Q: A loop phenylalanine juts from this site on the S1 motif domain of Thermus thermophilus polyribonucleotide nucleotidyltransferase. The target sequence is: GEIYEGTVTRITPFGAFISLFPGTEGLLHISQIAPGRVERVEDHLKVGDVIKVKVHRIDERGKIDLIRP

The starting nanobody is: EVQLVESGGGQVETGGSLRLSCQASGSIAGIEIMAWFRQRPGKEREFVATIDVFDGDATYGSSVKGRFTISRDNAKSTVYLQMNSLKPEDTAVYYCYAWSPTSESWGQGTQVTVSS

This is the structural model for those sequences.
């Protein structure tokens, strides 16, 4: 549940990958980018942006799902 | 290269149901995410649902949550979208999408029309 500053490393149609630490990445899903309807991820984020995120869940494979605080 | 073929589109009355299918073929071993997007008349493409190919974890757009269900075949080559309680606002071309760290693919789309 803590808030991290992460860097956008990759944009996809379904979300953005965010680097939290070296070697540690999470997915910020398109449904979680902003409160309203987000039509395109690239309208809100670009590679290199630094944003605040919160860890929502880590699955058994170590995959990190992120949300906005 | 991955080929995606959608099926199951058509015309249905308000309140009705349809089930869309998307069959993936070709170099499918690396696919990690499959998804549905839609394009309503005069609008930009919008997110509908995703599914994680490995564990089946699903995420939905707010306008379809509770009405649509994304699922996959255990063989992991086919993904479905069960659309219940359809509204005229769901009228759109629905596109299947597959993603891997090295590639992405889009289907050609299937039309869904919901009449009053």
């Amino acid at each position: 549940g803590e808030i991290y500053e992460g860097t956008v490393t990759r944009i996809t149609p379904f979300g953005a990958f965010i680097s939290l630490f070296p070697g540690t990445e999470g997915l910020l899903h398109i449904s979680q980018i902003a409160p309203g309807r987000v039509e395109r991820v690239e309208d809100h984020l670009k590679v290199g942006d630094v944003i605040k995120v919160k860890v929502h869940r880590i699955d058994e494979r170590g995959k990190i799902d992120l949300i906005r605080p | 290269e991955v080929q995606l073929v959608e099926s199951g589109g058509g015309q249905v009355e308000t309140g009705g149901s349809l089930r869309l299918s998307c069959q993936a073929s070709g170099s499918i071993a690396g696919i990690e995410i499959m998804a549905w997007f839609r394009q309503r008349p005069g609008k930009e493409r919008e997110f509908v649902a995703t599914i994680d190919v490995f564990d089946g974890d699903a995420t939905y757009g707010s306008s379809v949550k509770g009405r649509f269900t994304i699922s996959r075949d255990n063989a992991k080559s086919t993904v479905y979208l069960q659309m219940n309680s359809l509204k005229p606002e769901d009228t759109a071309v629905y596109y299947c999408y597959a993603w891997s760290p090295t590639s992405e693919s889009w289907g050609q789309g299937t039309q869904v029309t919901v009449s009053s």

How should I read the results?

A: Every structure here is a computer model, and every effect on binding is predicted from those models, not measured. Numbering is sequential along each chain, not an antibody scheme. Each mutant is made from, and compared with, the incumbent, the best nanobody so far.

Q: In CDR2, D57 forms a salt bridge with target R57, while Y97 in CDR3 rests on target P13 and F14. What do D57E and Y97R do together?

A: The mutant badly underperforms in silico. It finds no reliable pose, and the pair alone cannot show which edit is responsible.

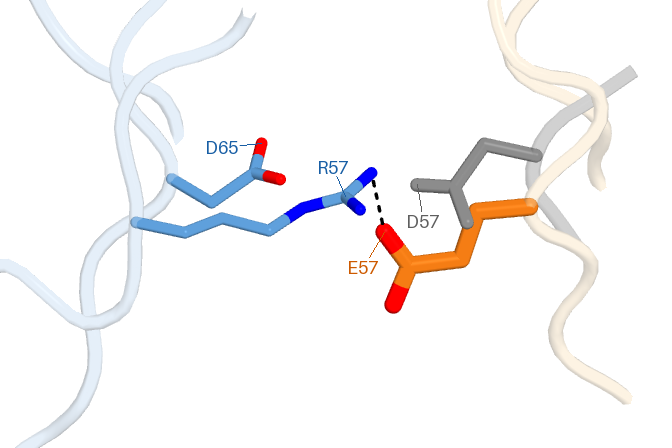
D57E near target R57 and D65, with the old side chain gray, the new one orange and target residues blue. These views use one predicted model apiece and draw its polar contacts as dashes; the text counts only contacts that most of the models share.

Q: D55 in CDR2 sits near another acid, target D59. How does D55N fare?

A: The calculation shows no preference. N55 only grazes target D59 and R61, and target K63 switches its salt bridge from nanobody D52 to E32. The like charges apparently cost little.

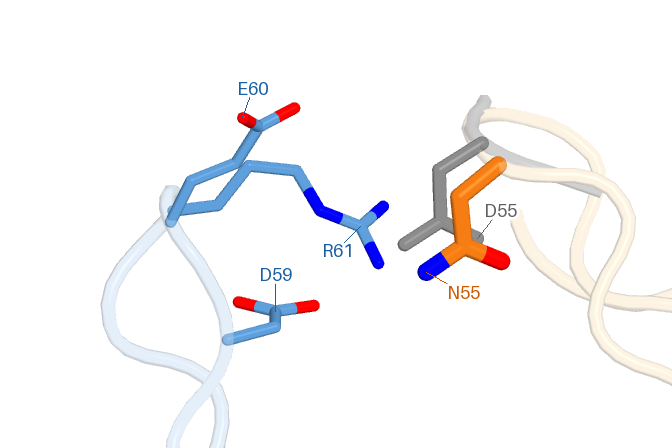
D55N with target D59, E60 and R61.

Q: I33 in CDR1 touches target F14, and W99 in CDR3 covers target R10, T12, F14 and F17. What about I33V with W99E?

A: The pair is expected to hurt greatly, and no dependable pose emerges. An acid probably suits that aromatic patch poorly, but neither edit is isolated.

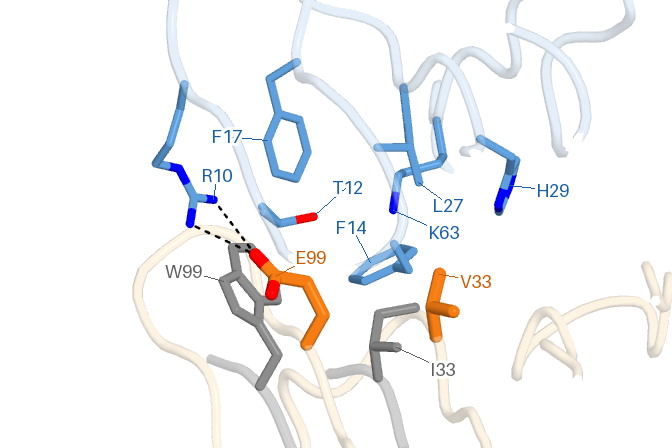
W99E and I33V with target residues including R10, T12, F14 and F17.

Q: What if D57F replaces the acid paired with target R57?

A: The modelled interaction holds level. The ring lies against target R57, and nanobody T50 now touches target F14, so packing may make up for the salt bridge. The starting design remains the incumbent.

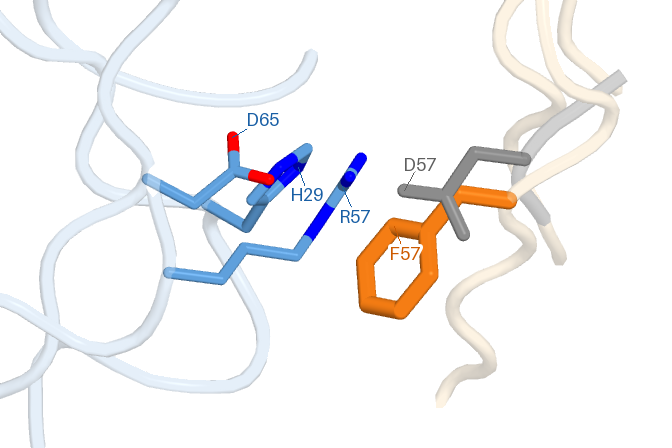
D57F with target H29, R57 and D65.

Q: T50 in CDR2 touches target H29 and hydrogen bonds to it. What does T50N do?

A: It outperforms in silico and becomes the incumbent. N50 keeps the hydrogen bond, and nanobody E32 gains a salt bridge with target K63. The amide may meet the histidine at a better distance or angle.

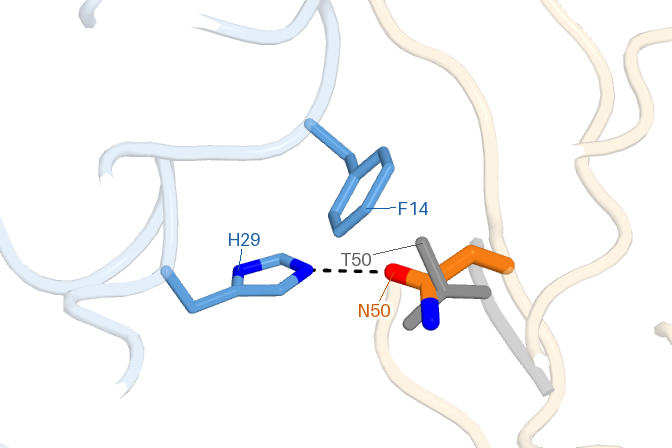
T50N with target F14 and H29.

Q: And Y97R alone, replacing the ring on target P13 and F14?

A: It is strongly disfavored by the calculation, which cannot place the nanobody with confidence. Proline and phenylalanine likely offer little to a charged side chain, and this edit could explain the earlier result with D57E.

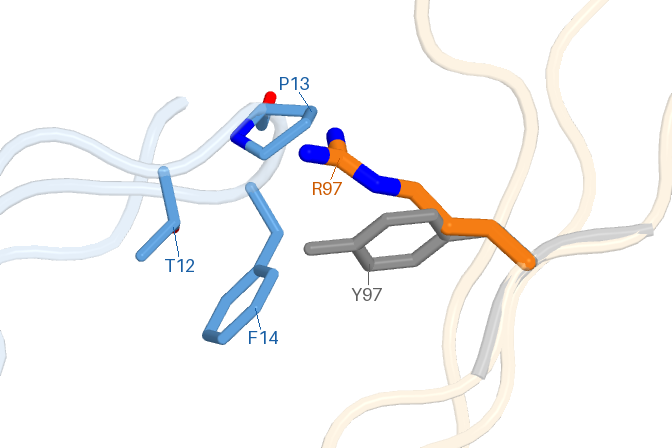
Y97R laid onto the earlier design's pose, with target T12, P13 and F14.

Q: E32 in CDR1 pairs with target K63, and D55 lies near target D59. What comes of E32V plus D55W?

A: The modelled interaction gets much weaker, with no trustworthy pose. The lost charge pair, the added bulk or both could be the cause.

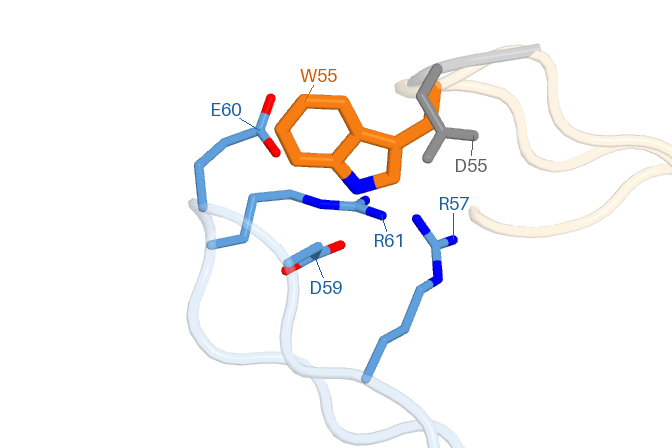
D55W laid onto the earlier design's pose, with target R57, D59, E60 and R61.

Q: What about I33N with D57Y, changing the residues on target F14 and R57?

A: This mutant underperforms in silico. N33 still touches target F14, and Y57 lies against target R57 and D65. Nanobody F47 and N50 leave target H29 for F14, and E32 loses its salt bridge. Those lost polar contacts may explain it, though neither edit can be singled out.

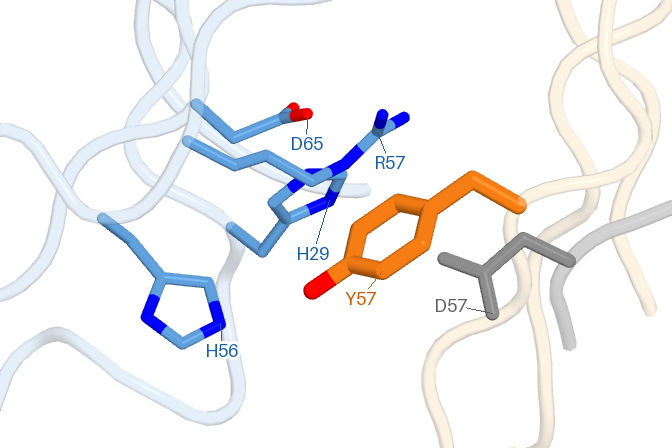
D57Y with target H29, H56, R57 and D65.

Q: Does D55S, removing the acid near target D59, change anything?

A: It is expected to make little difference. S55 has no lasting target contact, which suggests that this side chain contributes little.

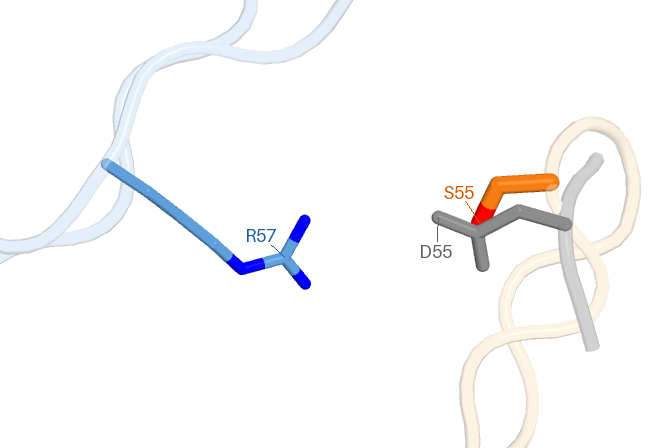
D55S with target R57.

Q: D52 in CDR2 forms a salt bridge with target R61. How does D52S do?

A: It is expected to hurt severely. No reliable pose remains, so that charge pair may help anchor the loop.

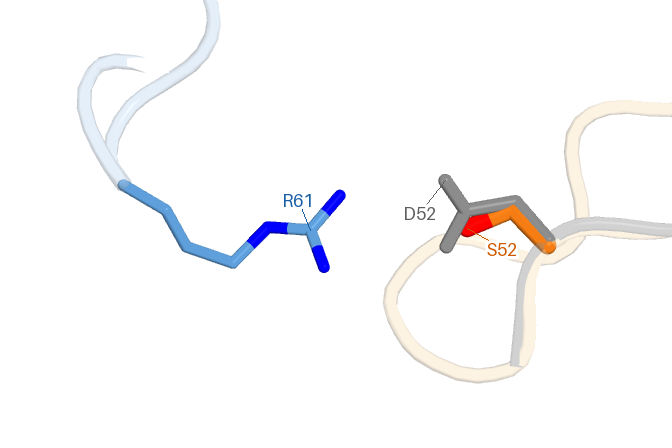
D52S laid onto the earlier design's pose, with target R61.

Q: T59 in CDR2 leans on target H29, and Y97 on target P13 and F14. What of T59N with Y97N?

A: The calculation heavily disfavors the pair and settles on no clear pose. Losing the tyrosine ring is a plausible cause, but T59N may contribute.

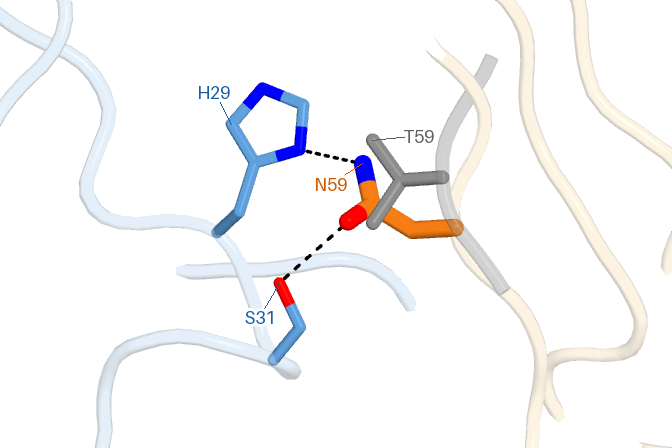
T59N with target H29 and S31.

Q: E32R reverses the charge paired with target K63. What follows?

A: The modelled interaction becomes far weaker, and the placement is uncertain. Arginine would forfeit the salt bridge and probably repel target K63 and R61.

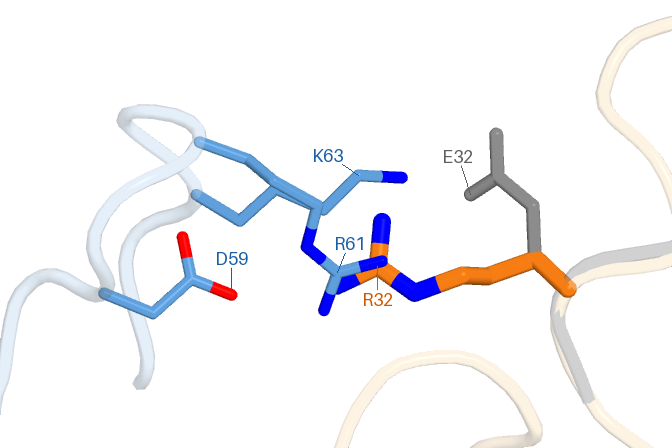
E32R laid onto the earlier design's pose, with target D59, R61 and K63.

Q: And T59P, at the threonine touching target H29?

A: It is favored by the calculation and joins T50N in the incumbent. P59 touches the same histidine, so the contacts do not explain the gain.

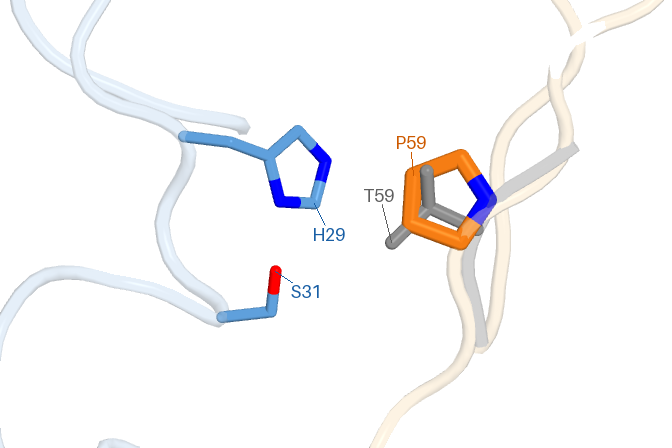
T59P with target H29 and S31.

Q: How does D52T fare in place of the acid paired with target R61?

A: It underperforms in silico. T52 makes no steady target contact. As with serine, a short, neutral hydroxyl seems a poor substitute for a carboxylate facing arginine.

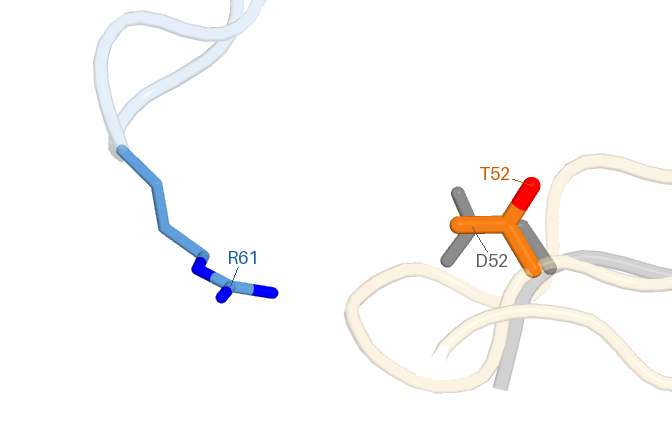
D52T with target R61.

Q: What if P59L replaces the proline on target H29?

A: The two come out about even, and proline stays. L59 also rests on the histidine, suggesting that proline's rigid ring is not essential.

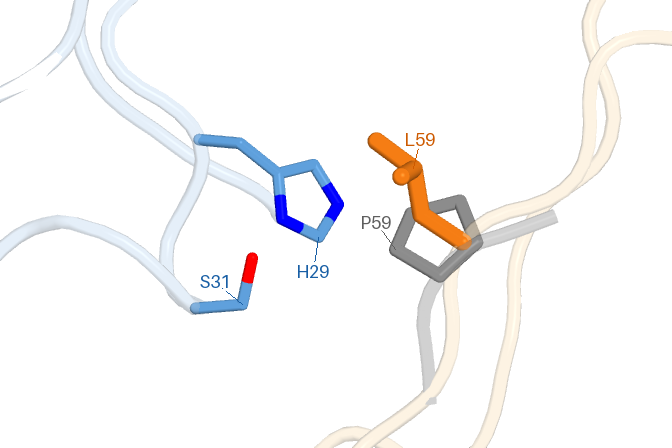
P59L with target H29 and S31.

Q: N50 hydrogen bonds to target H29. What does the similarly sized leucine of N50L do?

A: The modelled interaction gets much weaker. L50 touches target F14 and H29 but cannot make the hydrogen bond. Both threonine and asparagine can, so a polar partner probably matters more here than extra packing.

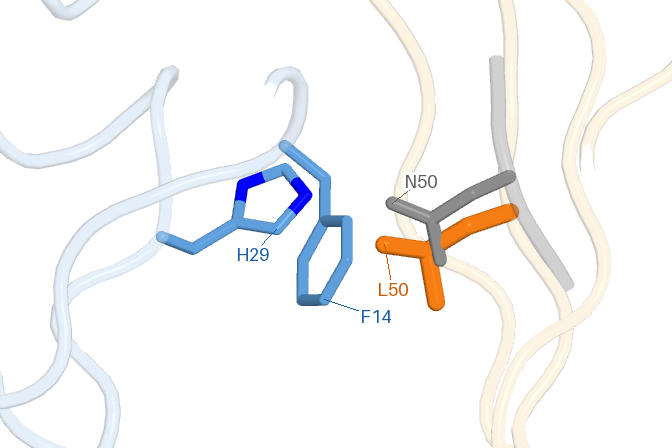
N50L with target F14 and H29.

Q: In the incumbent, D55 pairs with target R57 while lying near target D59, and P59 touches target H29. What about D55N with P59K?

A: The pair is expected to help, and both edits enter the incumbent. K59 still lies along target H29 and adds a salt bridge to target D65, while N55 only brushes target D59 and R61. Since D55N was neutral earlier, lysine is the likelier source of the gain, though it is not tested alone.

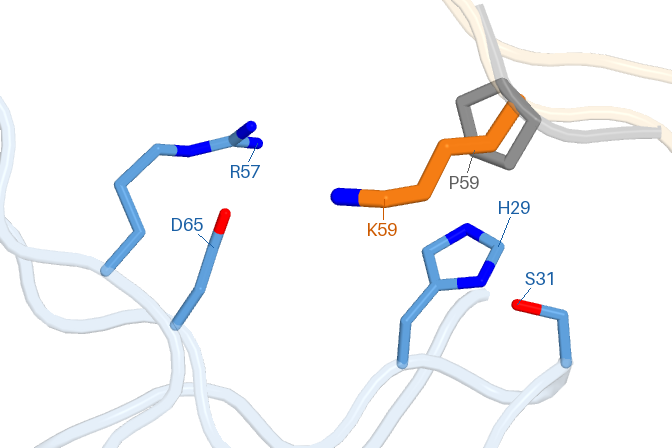
P59K with target H29, S31, R57 and D65.

Q: D57 pairs with target R57, and W99 covers target R10, T12, F14 and F17. How do D57F and W99F fare?

A: They roughly tie in silico with the incumbent, which stays. F57 rests on target R57, and F99 keeps the tryptophan's partners. Nanobody N55 gains a hydrogen bond to target D59, and nanobody E104 a salt bridge to target R10. A smaller aromatic ring seems adequate at 99, at least in this combination.

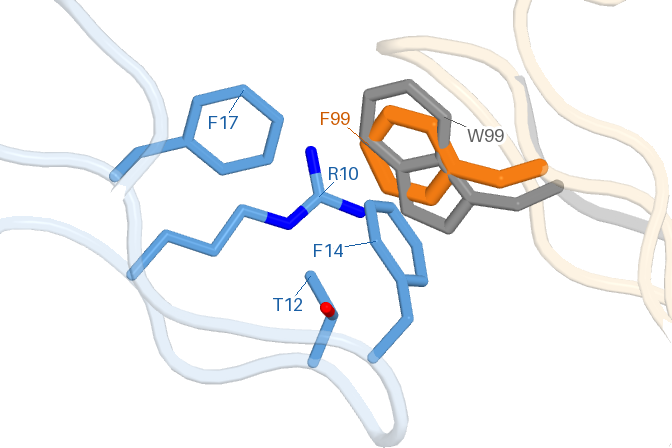
W99F with target R10, T12, F14 and F17.

Q: Y97I puts another hydrophobic residue where tyrosine meets target P13 and F14. What happens?

A: It is sharply disfavored by the calculation. I97 has no stable target contact, although nanobody E104 now touches target P13. Isoleucine probably lacks the ring's reach and flat face.

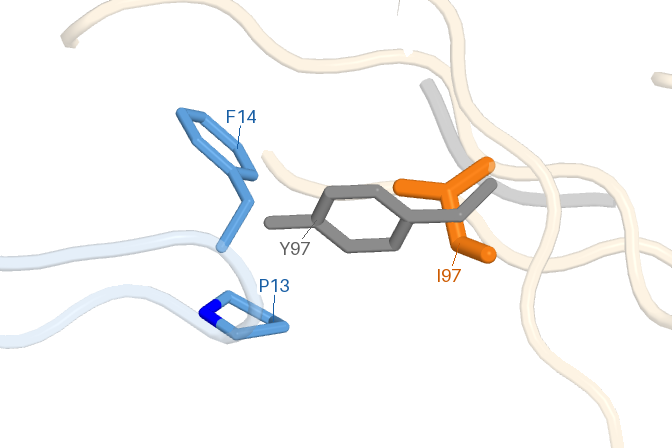
Y97I with target P13 and F14.

Q: Which design comes out best overall?

A: The nanobody carrying T50N, D55N and T59K, the lysine arriving by way of proline. It far outperforms the start in silico, with moderate confidence in its predicted interface. Its sequence is: EVQLVESGGGQVETGGSLRLSCQASGSIAGIEIMAWFRQRPGKEREFVANIDVFNGDAKYGSSVKGRFTISRDNAKSTVYLQMNSLKPEDTAVYYCYAWSPTSESWGQGTQVTVSS

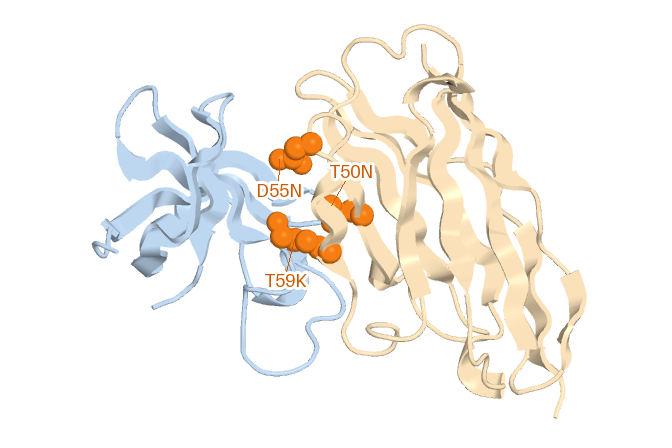
The final complex, with the target pale blue, the nanobody pale orange and side chains that differ from the start as orange spheres.

Q: What does this target want from a binder?

A: The predictions favor aromatic rings around target P13 and F14: tyrosine at nanobody position 97, and tryptophan or perhaps phenylalanine at 99. Nanobody I33, F37, F47 and W106 complete that packing. Beside target H29, they favor a hydrogen-bonding asparagine at 50 and, apparently, a lysine at 59 that also reaches target D65. They also favor keeping nanobody acids E32 and D52 opposite target K63 and R61.

Nanobody positions 55 and 57 look more tolerant, accepting small polar residues and phenylalanine respectively. The calculation disfavors arginine or isoleucine at 97, leucine at 50, charge reversal at 32 and removal of the acid at 52.